Researcher: What surface does the binder cover on our target, the bacterial bifunctional deaminase-reductase C-terminal domain-containing protein from Marvinbryantia formatexigens?

Target sequence: MKGNKKMNRPYIFCYMMTSLDGKIMGKYMETPEGSAAGDVFYNISFGKKLFGIETLMLGGGGVLNWSFIQAGMCDEVSVVIAAAADGSTNTPALFSAKGGFAPEMPVCFSLQSAEVRNGGSVWLRYLVKEKE

Starting binder, a 90-residue minibinder: ELEFKFFDADDPTSPEEKRELLKKLNEELEENGEIASIFETDDYVALMFIYNGEPYIIFYDANSDTIYMLDSKGNLYELKVEDGKLKIVQ

Modelled complex:
């Protein structure tokens, strides 16, 4: 069926796993707690993404995530936080501003859910607040 | 509006060629030092990137067999290949 109801953009959500200190990659992923968070992350994401072009996943990295959020091209941030800290200064963060790409203005969210999962992981869902 | 001057491609005629077009564009964006990420499922291929400081999504929708672009202002366009370049249909 041709979609002629209206020209709506797809729903865009940022879906990432992080360490407790906000790293989307790093050695923490090799720990038991990091692996458990990975299992949680895989099971949630894989089970919810089987229908058409109604929802697009923004998978990062941090500069891409931030640029999309700042431009209003991201509706939701969904994150699985591992019960492990990475600690490295050289591993990428969930959100990173880069000069010349996107402003360094804070963005606020509305909490939709917070769920405790296996291995001490927490799954958080936040909606991006609209600015009018 | 965005025009990809660095991209030159034959008109894709099949779903597979349309998916490969987006993968080729991802490679060329990276070769030009642009930040890009591509994600593929059976339902779509989505190329998300930053170009000249602005975020864009170009995606192929398998259900409509159509390539679209979403710009930073929320405008959704249909794209085609014309004269080797990606062009907006409307």
């Amino acid at each position: 069926m041709k979609g002629n109801k209206k020209m709506n953009r797809p729903y865009i959500f940022c879906y990432m796993m992080t360490s407790l200190d906000g790293k989307i990659m790093g050695k923490y992923m090799e720990t038991p707690e990091g692996s458990a968070a990975g299992d949680v992350f895989y099971n949630i994401s894989f089970g919810k993404k089987l229908f058409g072009i109604e929802t697009l996943m923004l998978g990062g990295g941090g500069v891409l995530n931030w640029s999309f959020i700042q431009a209003g091209m991201c509706d939701e941030v969904s994150v699985v936080i591992a019960a492990a800290a990475d600690g490295s200064t050289n591993t990428p963060a969930l959100f990173s501003a880069k000069g010349g790409f996107a402003p360094e203005m804070p963005v606020c969210f509305s909490l939709q859910s917070a769920e405790v999962r296996n291995g001490g992981s927490v799954w958080l869902r936040y909606l991006v607040k609209e600015k009018e | 509006e965005l025009e990809f001057k660095f991209f030159d491609a034959d008109d894709p005629t099949s779903p597979e060629e349309k998916r490969e077009l987006l993968k080729k564009l991802n490679e060329e964006l990276e070769e030009n030092g642009e930040i890009a990420s591509i994600f593929e499922t059976d339902d779509y291929v989505a190329l998300m990137f930053i170009y000249n400081g602005e975020p864009y999504i170009i995606f192929y929708d398998a259900n409509s067999d159509t390539i679209y672009m979403l710009d930073s202002k929320g405008n959704l366009y249909e794209l085609k290949v014309e004269d080797g370049k990606l062009k907006i249909v409307q």

Modeller: A largely hydrophobic one: the target's strand around Leu56 to Leu58, a helix carrying Val63, Leu64 and Phe68, and loop residues including Arg9, Ile53 and Met73. The binder lays its strands across it. All the complexes are computed models, so every outcome is a prediction rather than a measurement. Mutations are always in the binder, and each round is compared with the reference, the best design so far.

Researcher: What comes of tryptophan in place of Ile35, isoleucine in place of Met48 and valine in place of Leu76?

Modeller: That ranks worse. Trp35 trades target Phe101 for Lys98, and Val76 settles against target Met7 and Arg9. Branched Ile48 loses target Met57, perhaps for lack of reach, but the three effects can't be separated.

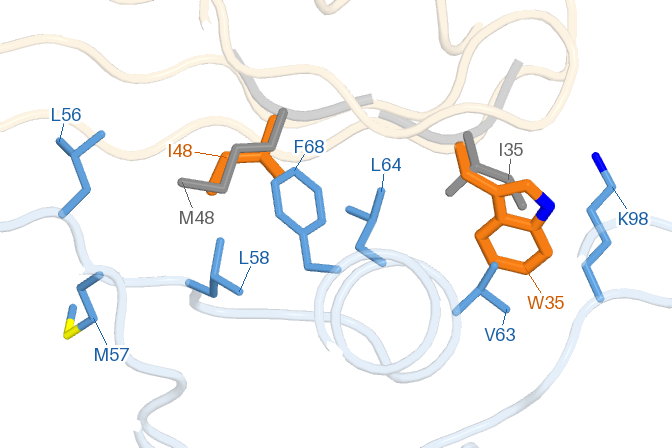
Positions 48 and 35 become isoleucine and tryptophan near target Met57, Phe68 and Lys98, with old side chains gray, new ones orange and target residues blue. Throughout, dashed lines are the polar contacts of just the one model drawn; a bond that most other predictions lack is treated as absent in the text.

Researcher: And methionine in place of Leu76, alone?

Modeller: It ranks about the same. Leu76 only grazes target Met7 and Asn8; methionine rests more fully on Met7, apparently too peripheral a contact to matter.

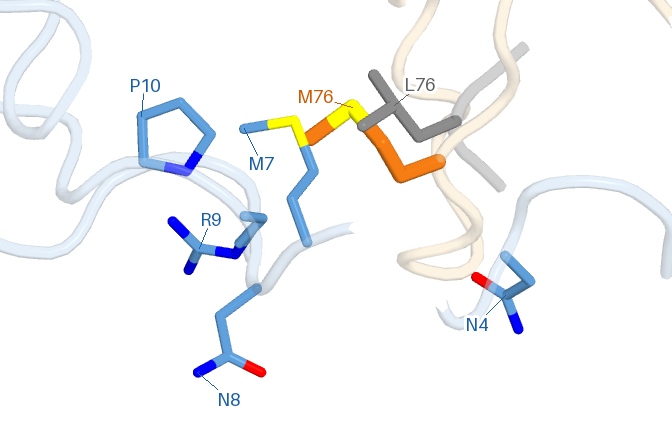
Methionine in place of Leu76, near target Met7 and Asn8.

Researcher: Tryptophan in place of Tyr44?

Modeller: Far worse. The ring leaves target Ile53 and Leu56 for Leu50 and Met57, while binder Met48 loses target Met57 and binder Ile57 loses target Ile12. The larger ring probably cannot fit without shifting the binder.

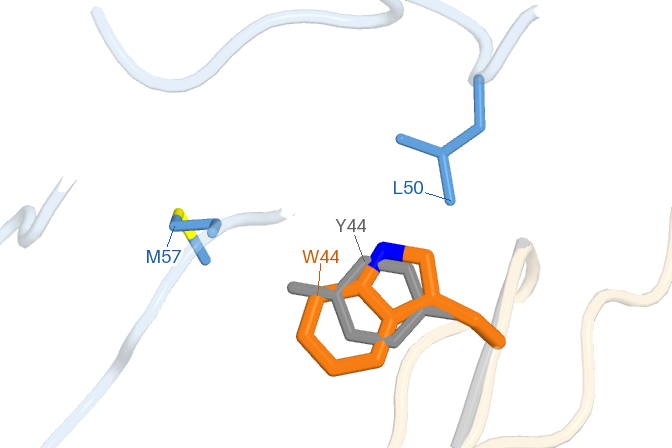
Tryptophan in place of Tyr44, by target Leu50 and Met57, with the old binder overlaid on the new pose.

Researcher: How does methionine fare in place of Phe49?

Modeller: It ranks worse, which the contacts don't explain: both side chains merely brush target Leu64 and Phe68. Since side chains alternate along a strand and positions 48 and 50 face the target, Phe49 may support the binder's own fold.

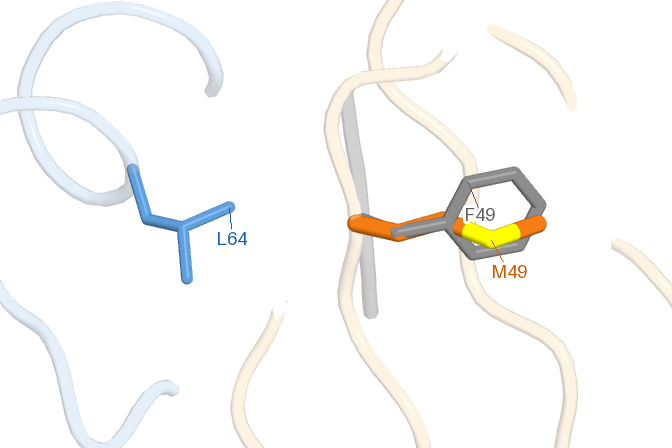
Methionine in place of Phe49, near target Leu64.

Researcher: What about tryptophan in place of Leu70?

Modeller: The ranking hardly moves. Tryptophan keeps target Arg9, gives up Met73 and adds Met7, Asn8 and Pro10. Elsewhere, binder Ser37 loses its hydrogen bond to the target's Gly60 backbone, and packing on target Met57 and Ile12 thins. Gains and losses may cancel.

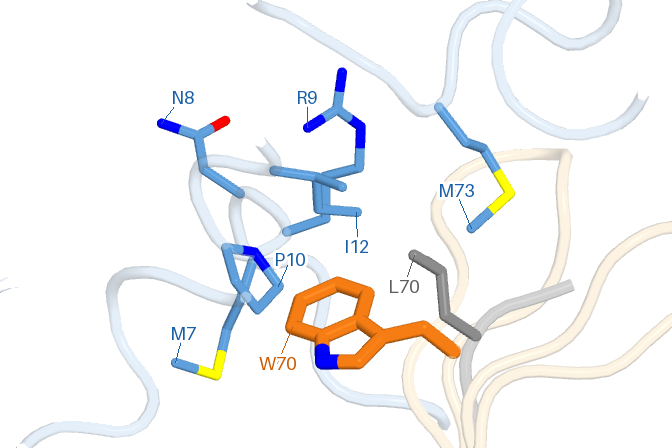
Tryptophan in place of Leu70, with target Met7 to Pro10 and Met73.

Researcher: Take tyrosine in place of Phe49, phenylalanine in place of Ile50 and histidine in place of Leu70.

Modeller: Together they rank far worse, and the binder has no reliable placement. Ile50 nestles among target Val63, Leu64, Ser67 and Phe101 in the reference, so a ring might crowd that site, though either other mutation could be responsible.

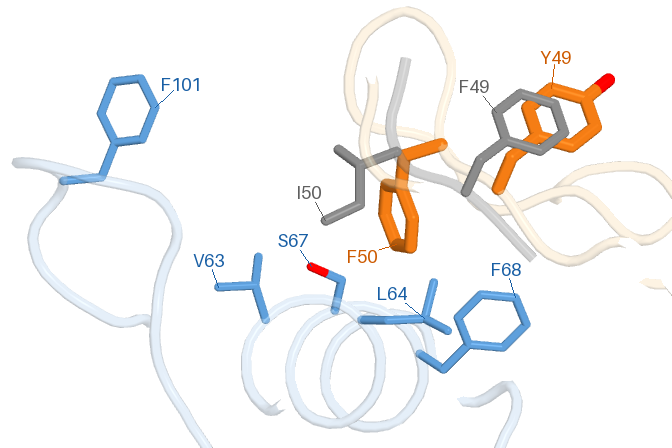
Positions 50 and 49 become phenylalanine and tyrosine, near target Val63, Leu64 and Phe101.

Researcher: Alanine in place of Ser72?

Modeller: No real change. Either residue just skims target Ala71 and Met73 from a loop, so the hydroxyl seems dispensable.

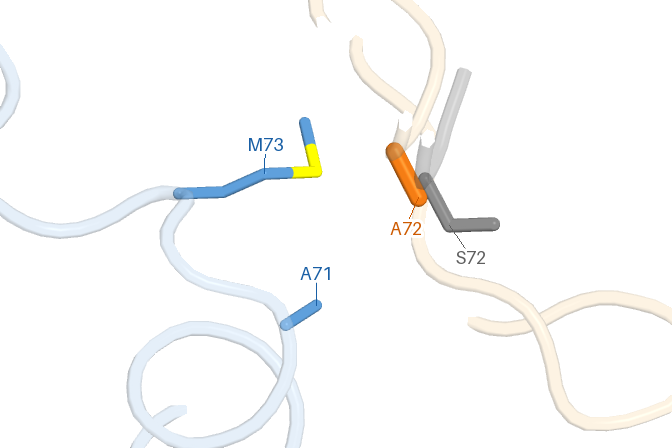
Alanine in place of Ser72, beside target Ala71 and Met73.

Researcher: Lysine in place of Phe49?

Modeller: This ranks worse. Its own faint contacts are unchanged, yet binder Met48 loses target Met57 and binder Ile57 loses target Ile12. As with methionine, removing the ring may unsettle the sheet that presents those residues.

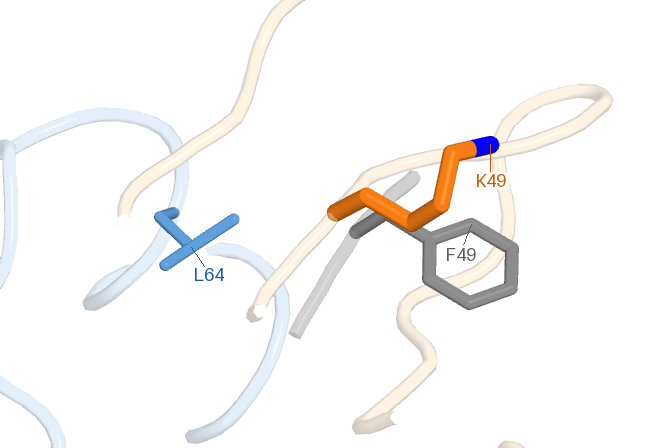
Lysine in place of Phe49, near target Leu64.

Researcher: Valine in place of Pro55?

Modeller: It ranks better and becomes the reference. Valine keeps target Phe68 and Met73 and swaps Ala71 for Ser67, although binder Ile50 loses target Phe101 and binder Ile57 loses target Met73. The benefit may lie in the backbone: valine favors strands and supplies the amide hydrogen that proline lacks.

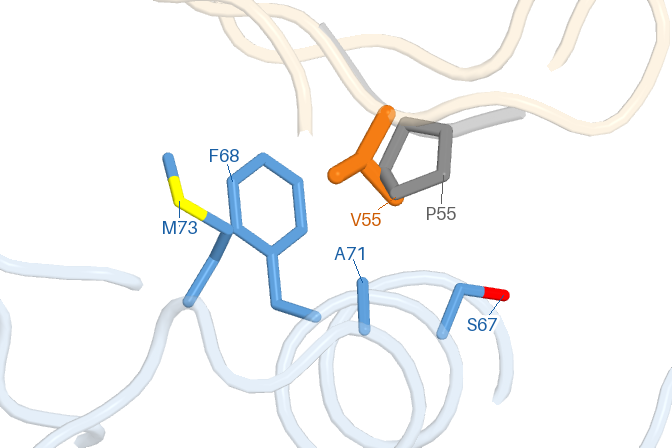
Valine in place of Pro55, with target Ser67, Phe68, Ala71 and Met73.

Researcher: Aspartate in place of Gln90?

Modeller: The two designs rank about level. Neither residue makes lasting contact with the target from the binder's tail, so the added charge probably goes unfelt.

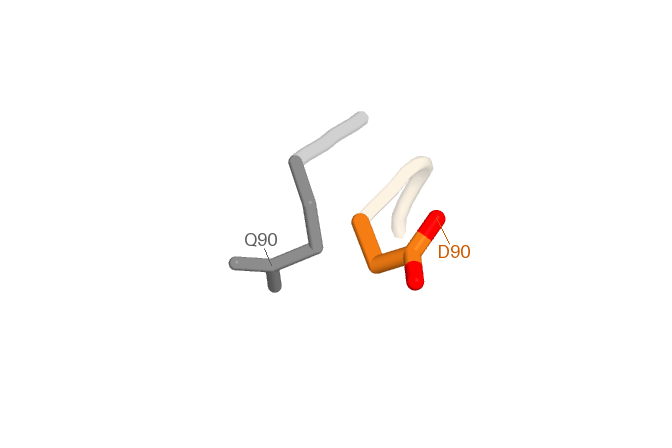
Aspartate in place of Gln90, with no target residue close enough to draw.

Researcher: Tyrosine in place of Asn63?

Modeller: About the same. The ring turns a glancing contact with target Phe51 into proper packing, and binder Phe59 picks up target Gly52, but this extra coverage at the rim brings no evident benefit.

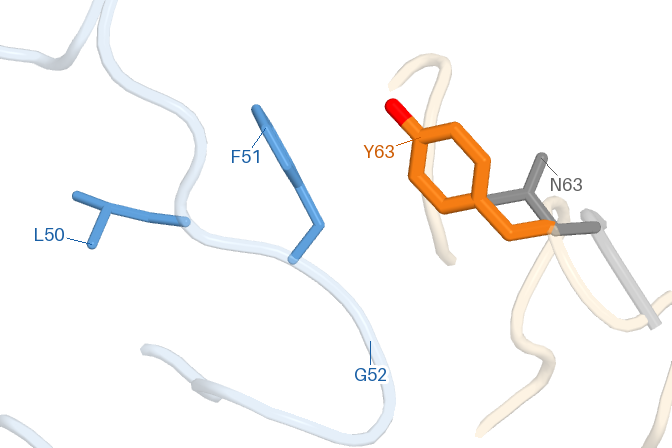
Tyrosine in place of Asn63, by target Leu50, Phe51 and Gly52.

Researcher: What of leucine in place of Phe39, with methionine in place of both Asp61 and Asp71?

Modeller: The combination ranks worse. Leu39 keeps target Met57 and adds Gly59, Met61 keeps target Ile53 and adds Gly52, and Met71 stays marginal. Contacts grow, so they don't account for the result; losing a ring or two charges could each carry a cost.

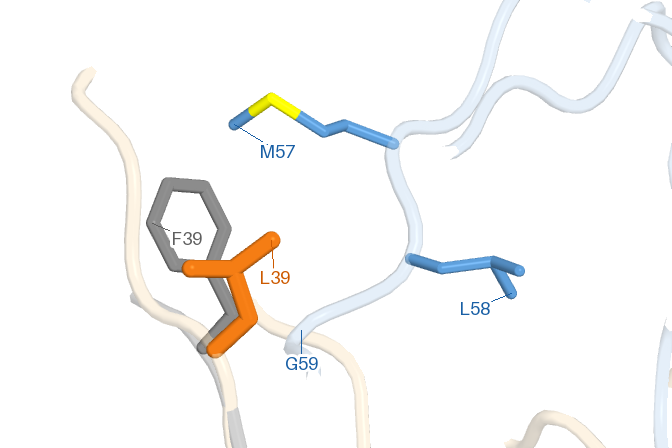
Leucine in place of Phe39, with target Met57, Leu58 and Gly59.

Researcher: Proline in place of Asp42, valine in place of Ile57 and isoleucine in place of Leu70?

Modeller: These rank better, and all three carry forward. Ile70 adds target Pro10 to Arg9 and Met73, while the smaller Val57 keeps target Phe68 but releases Ile12 and Leu56. Pro42 stays off the target and might stiffen its loop. No one mutation can claim the gain.

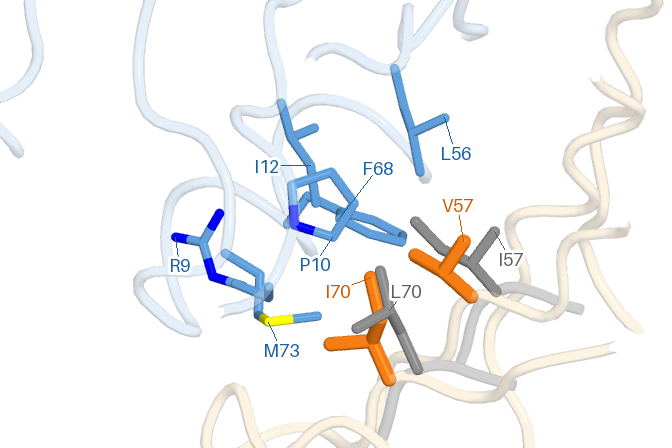
Positions 70 and 57 become isoleucine and valine, near target Arg9, Pro10, Phe68 and Met73.

Researcher: Glutamine in place of Ser37, valine in place of Ile70 and histidine in place of Leu76?

Modeller: That design ranks worse. The longer Gln37 hydrogen-bonds to the backbone of target Gly59 instead of Gly60, Val70 scarcely reaches the target, and His76 stays on target Met7. Binder Phe39 loses its packing on target Met57, and binder Tyr44 loses a hydrogen bond to that residue's backbone. Any of these losses might contribute.

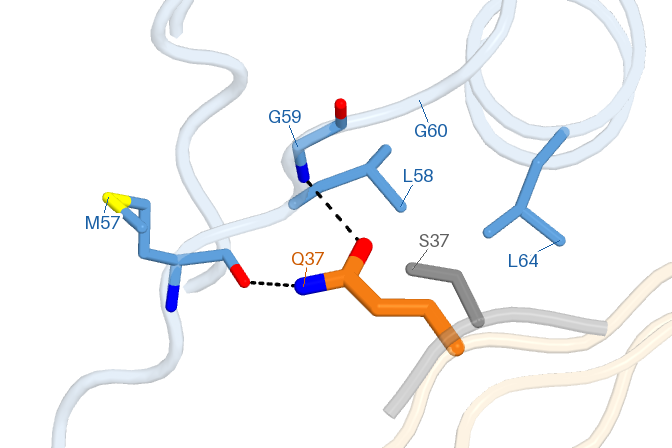
Glutamine in place of Ser37, with target Met57, Gly59 and Gly60.

Researcher: Arginine in place of Tyr56?

Modeller: It ranks much as the reference does. Both residues have only a passing contact with target Phe68, and binder Leu76 slips off target Met7 at no apparent cost.

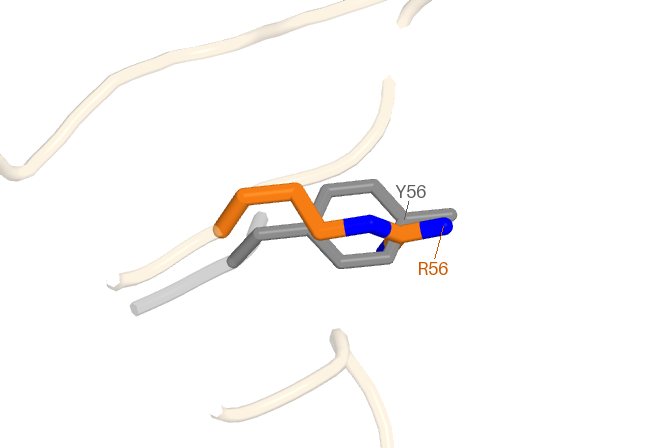
Arginine in place of Tyr56, with no target residue near enough to draw.

Researcher: Glycine in place of Tyr44, tryptophan in place of Val55 and isoleucine in place of Leu76?

Modeller: They rank far worse, with no trustworthy pose to inspect. Glycine removes a side chain that lies on target Leu56, and tryptophan puts a large ring where valine fits against the target helix. Either could plausibly disrupt docking.

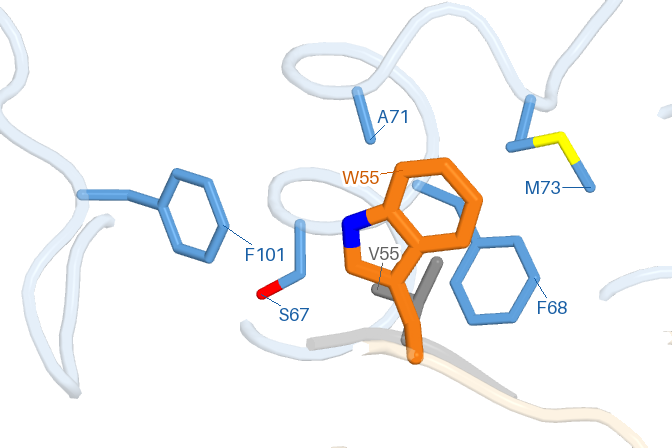
Tryptophan in place of Val55, with target Ser67, Phe68, Ala71 and Met73.

Researcher: Leucine in place of Tyr44, with phenylalanine in place of Met48?

Modeller: The pair ranks better and gives a new reference. Leu44 gives up the hydrogen bond to target Met57, but keeps Leu56 and adds Phe51 and Gly52. Phe48 releases target Leu56 and holds Met57, Leu58 and Phe68. Binder Phe39 also gains target Phe51, and binder Tyr68 gains target Ile53. The hydrophobic surfaces seem to mesh more closely, though the credit can't be divided.

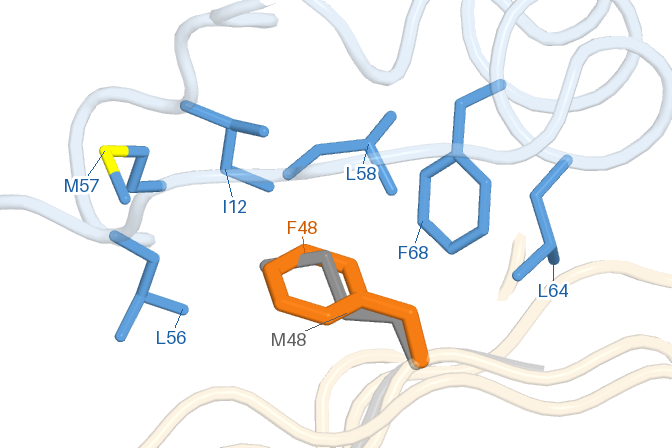
Phenylalanine in place of Met48, among target Leu56, Met57, Leu58 and Phe68.

Researcher: Then leucine in place of Phe48?

Modeller: That alone ranks far worse. Leucine keeps target Leu58 and Phe68 but misses Met57, as isoleucine did. Binder Ser37 loses its hydrogen bond, and binder Ile35 and Phe39 lose target Lys98 and Phe51 respectively. This site appears to need the reach of phenylalanine or methionine, beyond mere hydrophobicity.

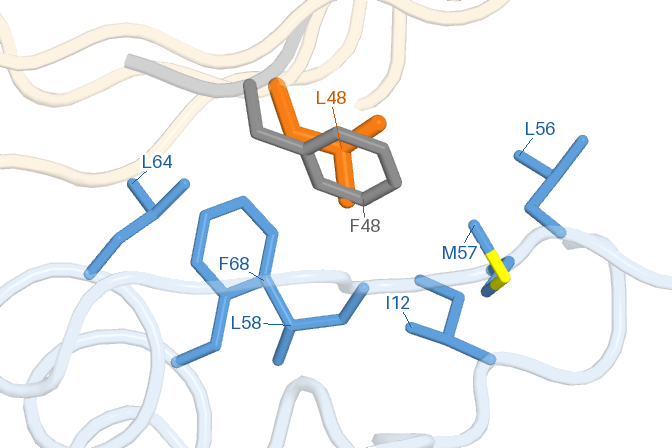
Leucine in place of Phe48, among target Met57, Leu58 and Phe68.

Researcher: Tryptophan in place of Phe49, tyrosine in place of Phe59 and histidine in place of Ile70?

Modeller: The set ranks worse. Trp49 remains barely in contact, Tyr59 loses target Ile53, and His70 loses target Met73. Binder Val57 also leaves target Phe68. Polar groups may suit these greasy spots poorly, but the change at position 49 could matter too.

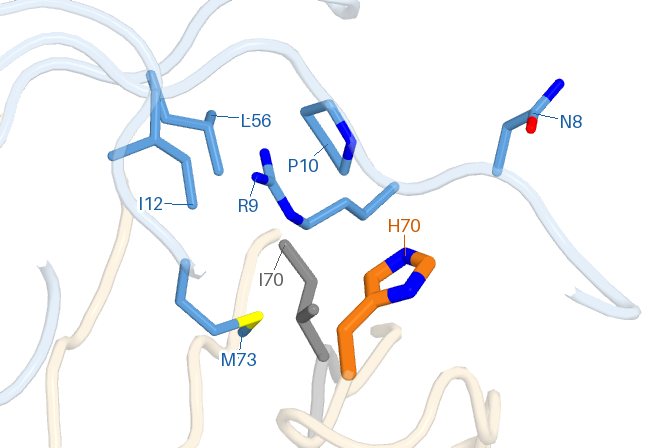
Histidine in place of Ile70, with target Arg9, Pro10 and Met73.

Researcher: Which design comes out best overall?

Modeller: The one carrying Pro42, Leu44, Phe48, Val55, Val57 and Ile70. It ranks far better than the start, and its interface is predicted with confidence.

Final binder: ELEFKFFDADDPTSPEEKRELLKKLNEELEENGEIASIFETPDLVALFFIYNGEVYVIFYDANSDTIYMIDSKGNLYELKVEDGKLKIVQ

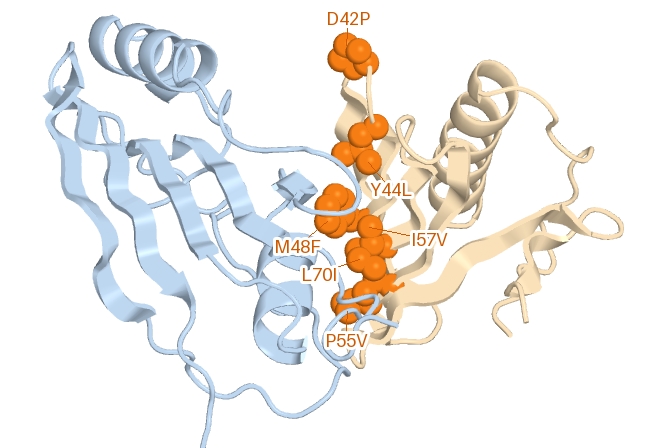
The final complex, with the target pale blue, the binder pale orange and side chains that differ from the start as orange spheres.

Researcher: So what does this target want from a binder?

Modeller: The predictions favor a sheet of well-fitted hydrophobic side chains. At its center, binder Phe48 spans target Met57, Leu58 and Phe68. Binder Ile35, Ile50, Val55 and Val57 cover the target helix with compact, branched groups, while binder Phe39, Leu44 and Phe59 cover the stretch from target Phe51 to Met57. Binder Ile70 meets target Arg9, Pro10 and Met73, and little Ser37 hydrogen-bonds to the target's Gly60 backbone.

On the binder, the predictions argue against tryptophan at 44, leucine at 48 and replacing Phe49, and they prefer valine to proline at 55. Large rings at 50 or 55 are suspect, though seen only in combinations. Extra contact at the rim, from positions 63 or 76, does little for the predicted binding.